Mutating an antibody Fv against a Devosia Hpt domain

The surface covered by the antibody was a helical face of an Hpt domain-containing protein from Devosia. It presented arginines, histidines and glutamates, with a hydrophobic patch alongside.

Target sequence: MTEPVPFEITMAALREHFTTRARSEGEELKLLAGTVVVDETALKRIRRIAHSLAGAAAIFGMPAVSTEAADLEEAIVDGAPENDIASQSTLLADRLTNLGSCQPA

Starting Fv: VH: EVQLVESGGGLVQPGGSLRLSCAASGFTSSNNEFHWVRQAPGKGLEWVAAIFAGVGTTYYADSVKGRFTISADTSKNTAYLQMNSLRAEDTAVYYCSRYDGKTNALVWGQGTLVTVSS VL: DIQMTQSPSSLSASVGDRVTITCRASQDIFFDLAWYQQKPGKAPKLLIYSADRLESGVPSRFSGSRSGTDFTLTISSLQPEDFATYYCQQNLLLPLTFGQGTKVEIK

Co-folded model of the target and the binder:
Amino acid sequence: MTEPVPFEITMAALREHFTTRARSEGEELKLLAGTVVVDETALKRIRRIAHSLAGAAAIFGMPAVSTEAADLEEAIVDGAPENDIASQSTLLADRLTNLGSCQPA
Amino acid sequence: EVQLVESGGGLVQPGGSLRLSCAASGFTSSNNEFHWVRQAPGKGLEWVAAIFAGVGTTYYADSVKGRFTISADTSKNTAYLQMNSLRAEDTAVYYCSRYDGKTNALVWGQGTLVTVSS
Amino acid sequence: DIQMTQSPSSLSASVGDRVTITCRASQDIFFDLAWYQQKPGKAPKLLIYSADRLESGVPSRFSGSRSGTDFTLTISSLQPEDFATYYCQQNLLLPLTFGQGTKVEIK
């Protein structure tokens, strides 16, 4: 009889899998945040990343990522100024690129 | 450029063992996520196992759990699949894959054929 | 496990036709879906990642879209080199799971 993988081991592998993707999306967000004022395509891509992270990050127990992504998505939907969207995108990007990092002083 | 080269496939009798190797090159991180995916002749793709080489955590499909062991040697940038108690239904091309977080998708080797037959 | 239900299992079309392949996830996977092309004797090749992003070097006639848990791969004008089997794959949860495949045959 096959048994399910123990929950804590499964969650560790799933979290590492998500972290690899999330760091890469953070790097993309940094680039996009720098172009959102001049490139409407960047805004659509930022919204897509935010929407995806808001849902997925909650599954992996990363509420700060989930909340920041949801707030960023909401700001885009609500038509916030592009400078505000760029600022929120940079904040989220910094969090994503530092996932799993030891942060000395 | 990322490259994955599998080896170790061959013909083996039921109940036998084989060890597959996957030599990886072009990676920039020691924390690599390796997968084995297999494809039986004329059939679709089936995920088999994963290892998160940096931490050593492993995960297996139910169909191979207890019989297959995935491992890695980070100093050689190589992943392995030890296959024991082989069955006819394990006959497949075995692909080594690396998960690429940039594309949120798999990078594939060319595959190695394992045939389990009397 | 997340099941990926892909349709059709096979199709025949002429050069220049628009081809649509669909994939349904058994639960929400957000945008964590990839499309692969596999030709006989070759490894799968990435076409579309994150549901709708085109991989570098892939012709623009390929596109992907998402509506909830339904995902679509579209080839806007089929070419002779597009004869292949196509697979969707979810990347949200382990085990990673694939659709059953769609074999595209050119008349």

All structures and effects on binding described here were judgments from computational prediction, and none was measured. Numbering runs sequentially along each chain. Antibody residues are marked heavy or light, and unmarked residues belong to the target.

In the starting model, heavy E33, heavy F52, heavy Y99 and light N91 gathered around target H17, while light D32 paired with R21. Light CDR2 faced R45, R48 and E28, and phenylalanines and leucines of the other light loops covered the hydrophobic patch around I59 and F60. This design was the first lead.

Trial 1. With N to F at light position 91, binding was expected to fall far below that of the starting design. Light N91 had hydrogen-bonded to H17 through a backbone group, whereas the variant could not be placed reliably on the target. A phenyl ring may have been too bulky here, though there were no dependable new contacts to confirm it.

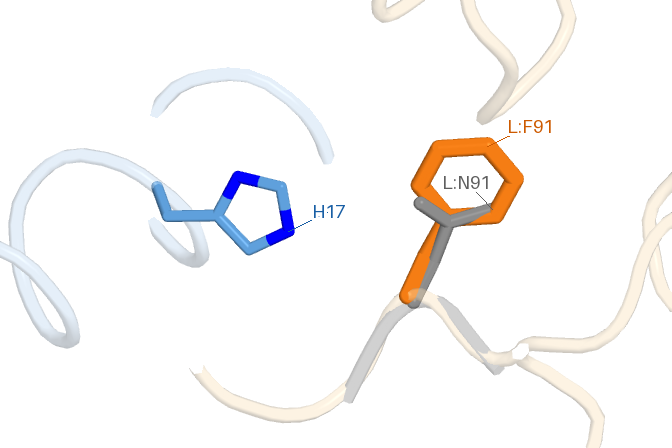
N to F at light position 91 is overlaid on the earlier pose near target H17, with the old side chain gray, the new one orange and the target blue. In every panel, a dashed line is a polar contact in that particular model; the discussion ignores those that don't recur across predictions.

Trial 2. Changing D to Y at light position 52 presumably made the antibody a far poorer binder than the current lead. The aspartate had formed a salt bridge with R48, and the tyrosine variant gave no trustworthy bound arrangement. The likely cost was removing a negative charge from beside a basic patch.

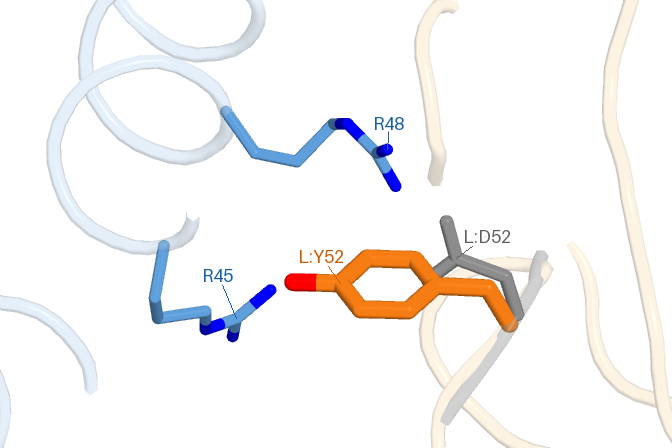
D to Y at light position 52 is overlaid on the earlier pose beside target R45 and R48.

Trial 3. With E to Q at heavy position 33 and N to L at heavy position 104, the predicted hold on the target loosened greatly. Heavy E33 had hydrogen-bonded to H17, and heavy N104 had rested against R21. One mutation removed a charge and the other a polar amide, but the variant's placement was uncertain and the blame could not be divided.

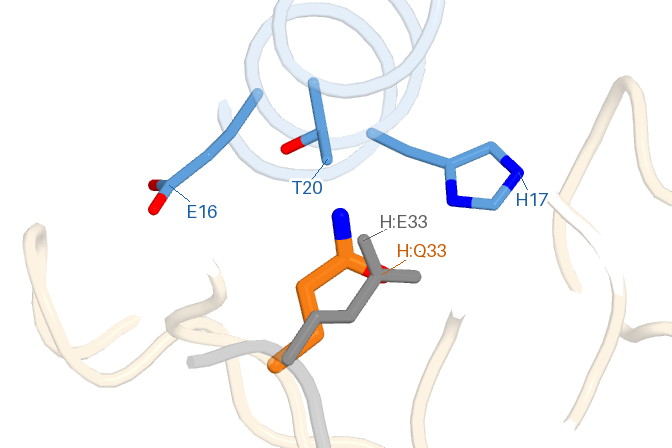
E to Q at heavy position 33 is overlaid on the earlier pose near target E16, H17 and T20.

Trial 4. After Y to V at heavy position 59, binding was expected to rise far above that of the current lead. This CDR2 tyrosine had only grazed T10, and the valine only grazed A13. The gains appeared elsewhere, as heavy T57 met I9 and light L94 met A13, so the smaller side chain may have let its neighbours settle closer. The variant became the current lead.

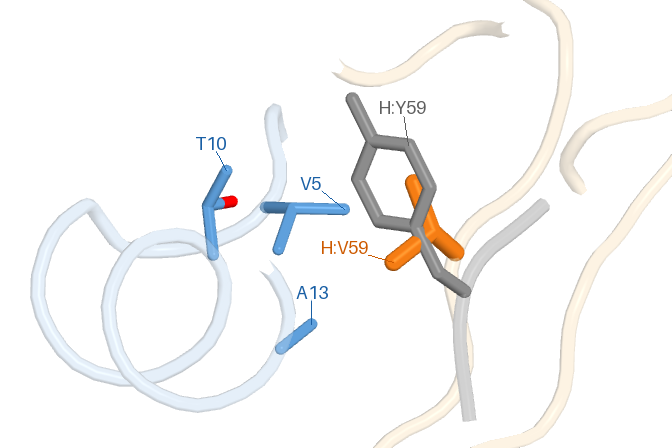
Y to V at heavy position 59 is shown with target V5, T10 and A13.

Trial 5. Changing N to D at heavy position 31 left predicted binding about on par with the current lead. The asparagine in CDR1 had brushed T20, and the aspartate sat more fully against it. Heavy E33 gained a hydrogen bond to T20 and light L94 reached H17, but heavy T57 left I9 and heavy Y99 left R21. These changes apparently cancelled, and the mutation was not kept.

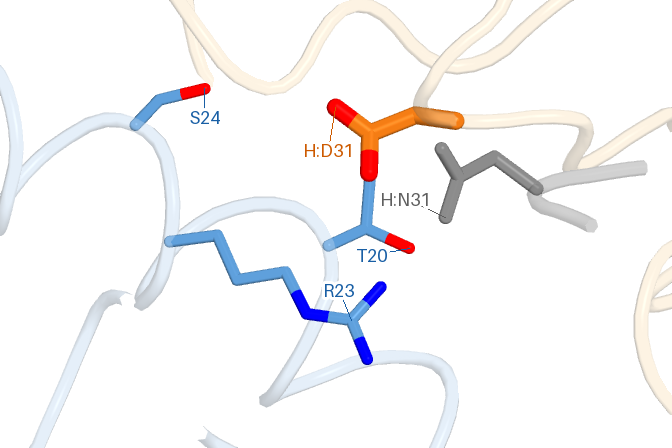
N to D at heavy position 31 is shown with target T20, R23 and S24.

Trial 6. With F to Y at light position 31, the modelled hold was essentially unchanged. Both rings lay against R48 and H51, and the tyrosine also touched S52. The added hydroxyl seemed tolerated without offering much in this setting, so the current lead stayed.

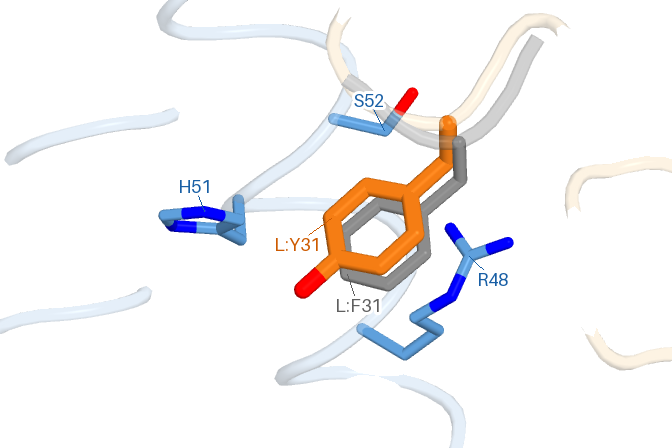
F to Y at light position 31 is shown with target R48, H51 and S52.

Trial 7. Once T to V at heavy position 58 and R to L at light position 53 were introduced, binding was expected to increase. Heavy position 58 made no consistent target contact before or after. Light R53 had formed a salt bridge with E28 but also sat close to the like-charged R45, whereas leucine lay against K44 and R45. Relief of that repulsion was a plausible explanation, although neither mutation was tested alone. The antibody also shifted, gaining hydrogen bonds from heavy S29 to S24 and heavy S30 to E27 while giving up contacts at I9, A13 and T20. Both mutations were carried forward.

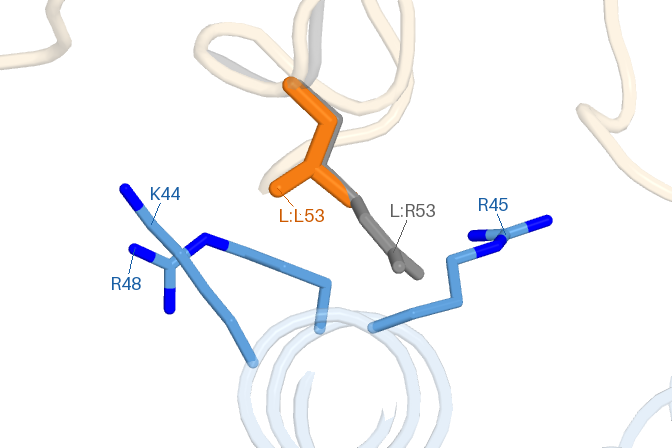
R to L at light position 53 is shown with target K44, R45 and R48, with the old antibody overlaid on the new pose.

Trial 8. Together, G to R at heavy position 54 and F to H at light position 31 made a predicted binder far inferior to the current lead. Where glycine had made no lasting contact, arginine formed a salt bridge with E16 but approached the positive R23. Light H31 kept the contact with R48 and lost those with H51 and S52. The pose shifted, and heavy S30 let go of E27. Either repulsion or the smaller, more polar ring could have outweighed the new salt bridge.

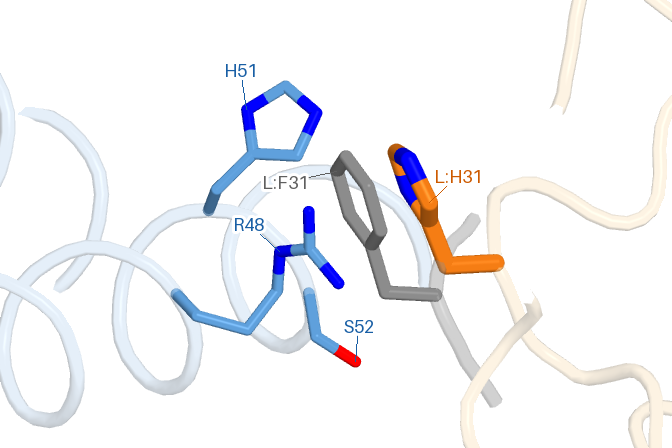
F to H at light position 31 is shown with target R48, H51 and S52.

Trial 9. With N to S at heavy position 104, the computed hold loosened. In the current lead this CDR3 asparagine lay against R21 and hydrogen-bonded to E25, while serine scarcely reached either. Other heavy-chain contacts rearranged too, but the simplest reading was that serine, though polar, was too short.

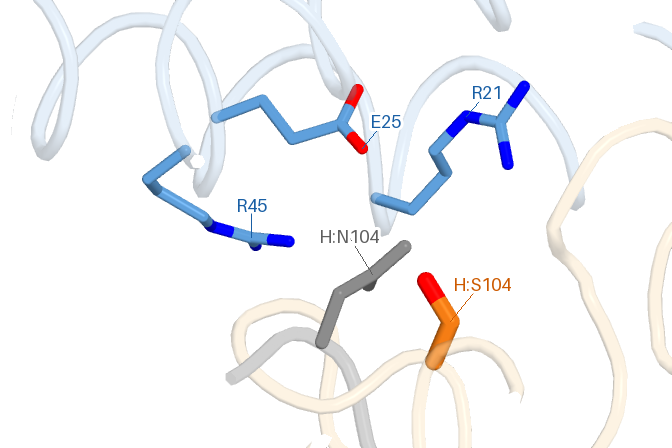
N to S at heavy position 104 is shown with target R21, E25 and R45.

Trial 10. After N to D at heavy position 31 and N to G at heavy position 104, binding was expected to decrease. Heavy D31 touched T20 as the asparagine had, but glycine gave up R21 and E25, and the hydrogen bonds from heavy S29 and heavy S30 disappeared. Trials 5 and 9 pointed to the missing side chain at heavy position 104 as the likelier cause, without proving it.

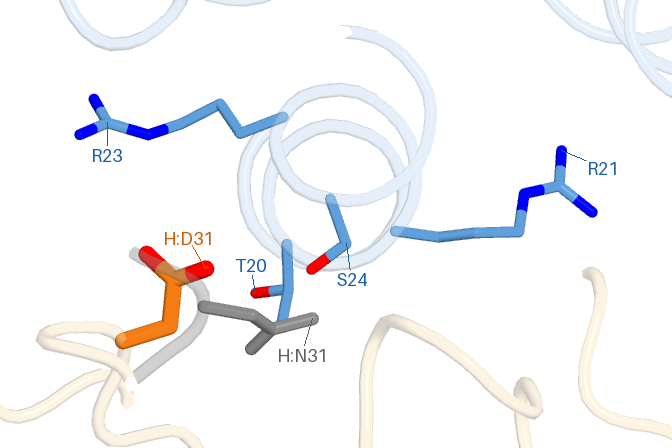
N to D at heavy position 31 is shown with target T20, R21, R23 and S24.

Trial 11. Combining F to W at light position 30 with N to S at light position 91 made the antibody inferior to the current lead in predicted binding. Light F30 had spread across H51, S52, G55 and A56, whereas tryptophan met G55 and I59. Light S91 retained the backbone hydrogen bond with H17 but lost the one with R21. The pose moved, and either a poorer ring fit or the lost bond may have been responsible.

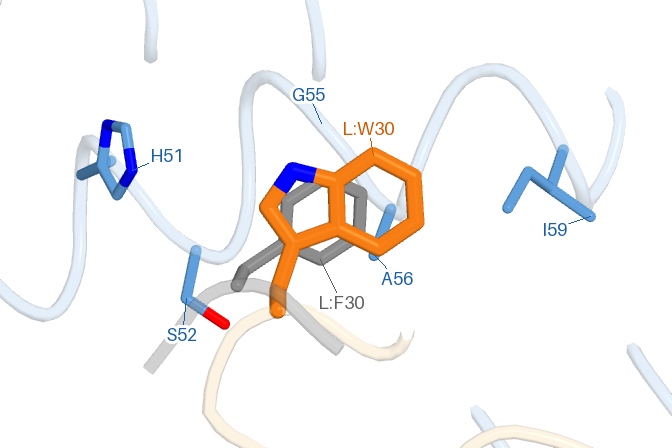
F to W at light position 30 is shown with target H51, S52, G55, A56 and I59.

Trial 12. With N to D at heavy position 31 and F to Y at light position 31, the predicted hold tightened. Heavy position 31 exchanged its contact with T20 for a salt bridge to R21. That arginine also paired with heavy E33 and met heavy Y99, while leaving light D32. Light Y31 kept the phenylalanine's contacts with R48, H51 and S52, and light D52 gained a backbone hydrogen bond with K44. Each mutation had been about neutral alone in an earlier lead, so the benefit may have needed their combination or the background from trial 7. Both were carried forward.

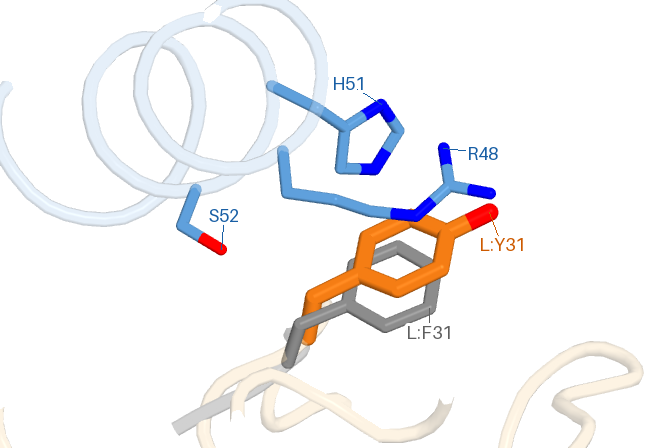
F to Y at light position 31 is shown beside target R48, H51 and S52.

Trial 13. Once F to M at heavy position 52 and D to E at light position 52 were made, binding was expected to drop below that of the current lead. Methionine kept the ring's contacts with E16 and H17 but lost T20. Glutamate kept the salt bridge to R48 but lost both the salt bridge and the backbone hydrogen bond with K44. Preserving hydrophobicity and charge was apparently not enough, though the two effects could not be separated.

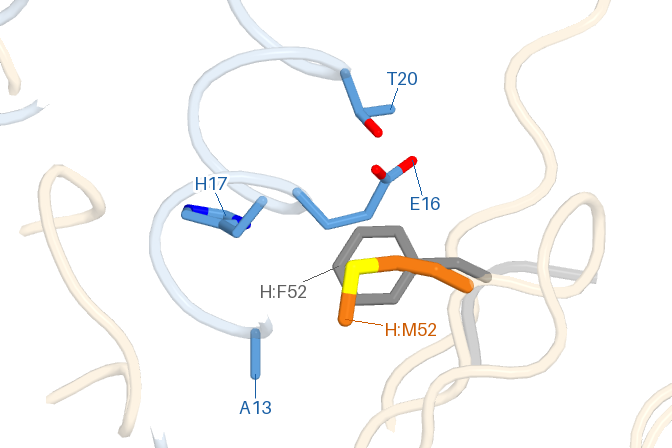
F to M at heavy position 52 is shown with target A13, E16, H17 and T20.

Trial 14. Pairing S to N at light position 50 with L to D at light position 96 gave a predicted binder far weaker than the current lead. Light S50 had hydrogen-bonded to R45 and rested against R48, while light L96 had only skimmed H17. No reliable complex emerged, so crowding at the first site and burial of a charge at the second remained guesses.

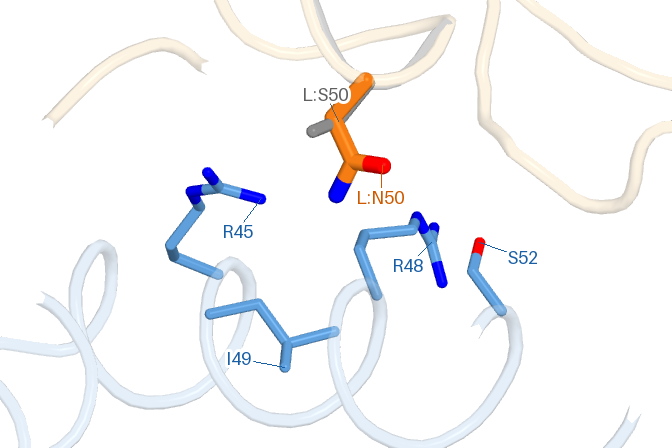
S to N at light position 50 is overlaid on the earlier pose near target R45, R48, I49 and S52.

Trial 15. With E to Y at heavy position 33 and G to W at heavy position 101, the modelled hold loosened sharply. Tyrosine still hydrogen-bonded to H17 but could not replace the salt bridge to R21, which also left heavy D31 and returned to light D32. Tryptophan lay against S24, where glycine had brushed S24 and E28, and heavy K102 lost E28. Disrupting the acidic pair probably hurt, although added bulk in heavy CDR3 could also have contributed.

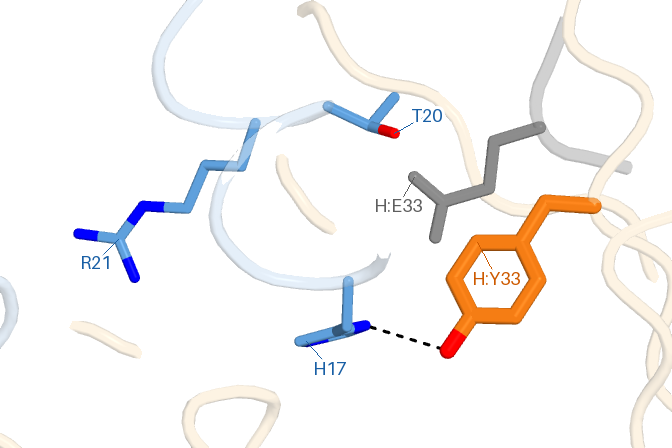
E to Y at heavy position 33 is shown with target H17, T20 and R21.

Trial 16. After D to E at heavy position 31 and Y to W at heavy position 99, binding was expected to decrease greatly. Glutamate lost the aspartate's salt bridge to R21 and merely grazed T20 and S24. Tryptophan contacted H17 and R21 as tyrosine had, yet R21 again switched from heavy E33 to light D32. The longer acid, the larger ring or both may have spoiled the geometry around this arginine.

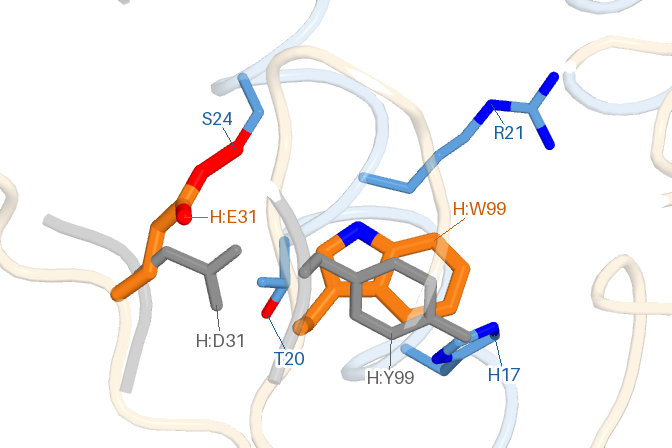
Y to W at heavy position 99 and D to E at heavy position 31 are shown with target H17, T20, R21 and S24.

The best design overall was the one from trial 12, with a confidently modelled interface and predicted binding far better than at the start. Its heavy chain carried N to D at position 31, T to V at position 58 and Y to V at position 59. Its light chain carried F to Y at position 31 and R to L at position 53.

Final Fv: VH: EVQLVESGGGLVQPGGSLRLSCAASGFTSSDNEFHWVRQAPGKGLEWVAAIFAGVGTVVYADSVKGRFTISADTSKNTAYLQMNSLRAEDTAVYYCSRYDGKTNALVWGQGTLVTVSS VL: DIQMTQSPSSLSASVGDRVTITCRASQDIFYDLAWYQQKPGKAPKLLIYSADLLESGVPSRFSGSRSGTDFTLTISSLQPEDFATYYCQQNLLLPLTFGQGTKVEIK

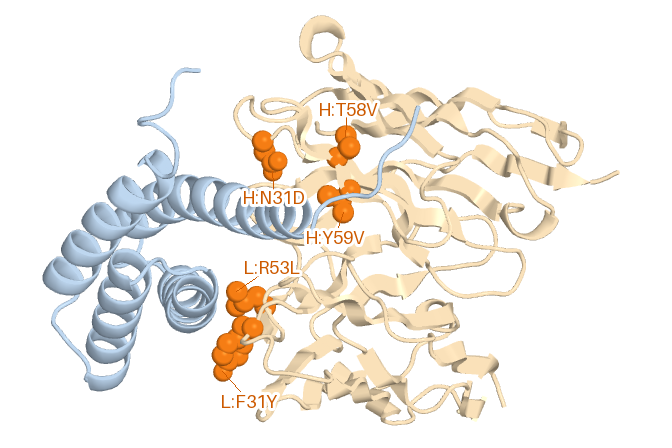
The final complex is shown with the target pale blue, the antibody pale orange and side chains that differ from the start as orange spheres.

Around target H17 and R21, the predictions favored the acidic pair of heavy D31 and heavy E33, the rings of heavy F52 and heavy Y99, and asparagines at heavy position 104 and light position 91. At the basic patch of K44, R45 and R48, they favored a short acid in light D52, a small polar side chain in light S50 and an uncharged one in light L53. Light F30 and light L93 covered the hydrophobic patch, with phenylalanine or tyrosine at light position 31 against R48 and H51. At the rim, valine in place of tyrosine at heavy position 59 gave the one large gain, despite little direct contact.

The clearest things to avoid, each seen in a single mutation, were a bulky ring at light position 91, an aromatic in place of the acid at light position 52 and a shorter side chain at heavy position 104. Paired mutations argued more tentatively against placing arginine near the target's positive charges, introducing tryptophan into the contact loops or lengthening an aspartate that already made a salt bridge.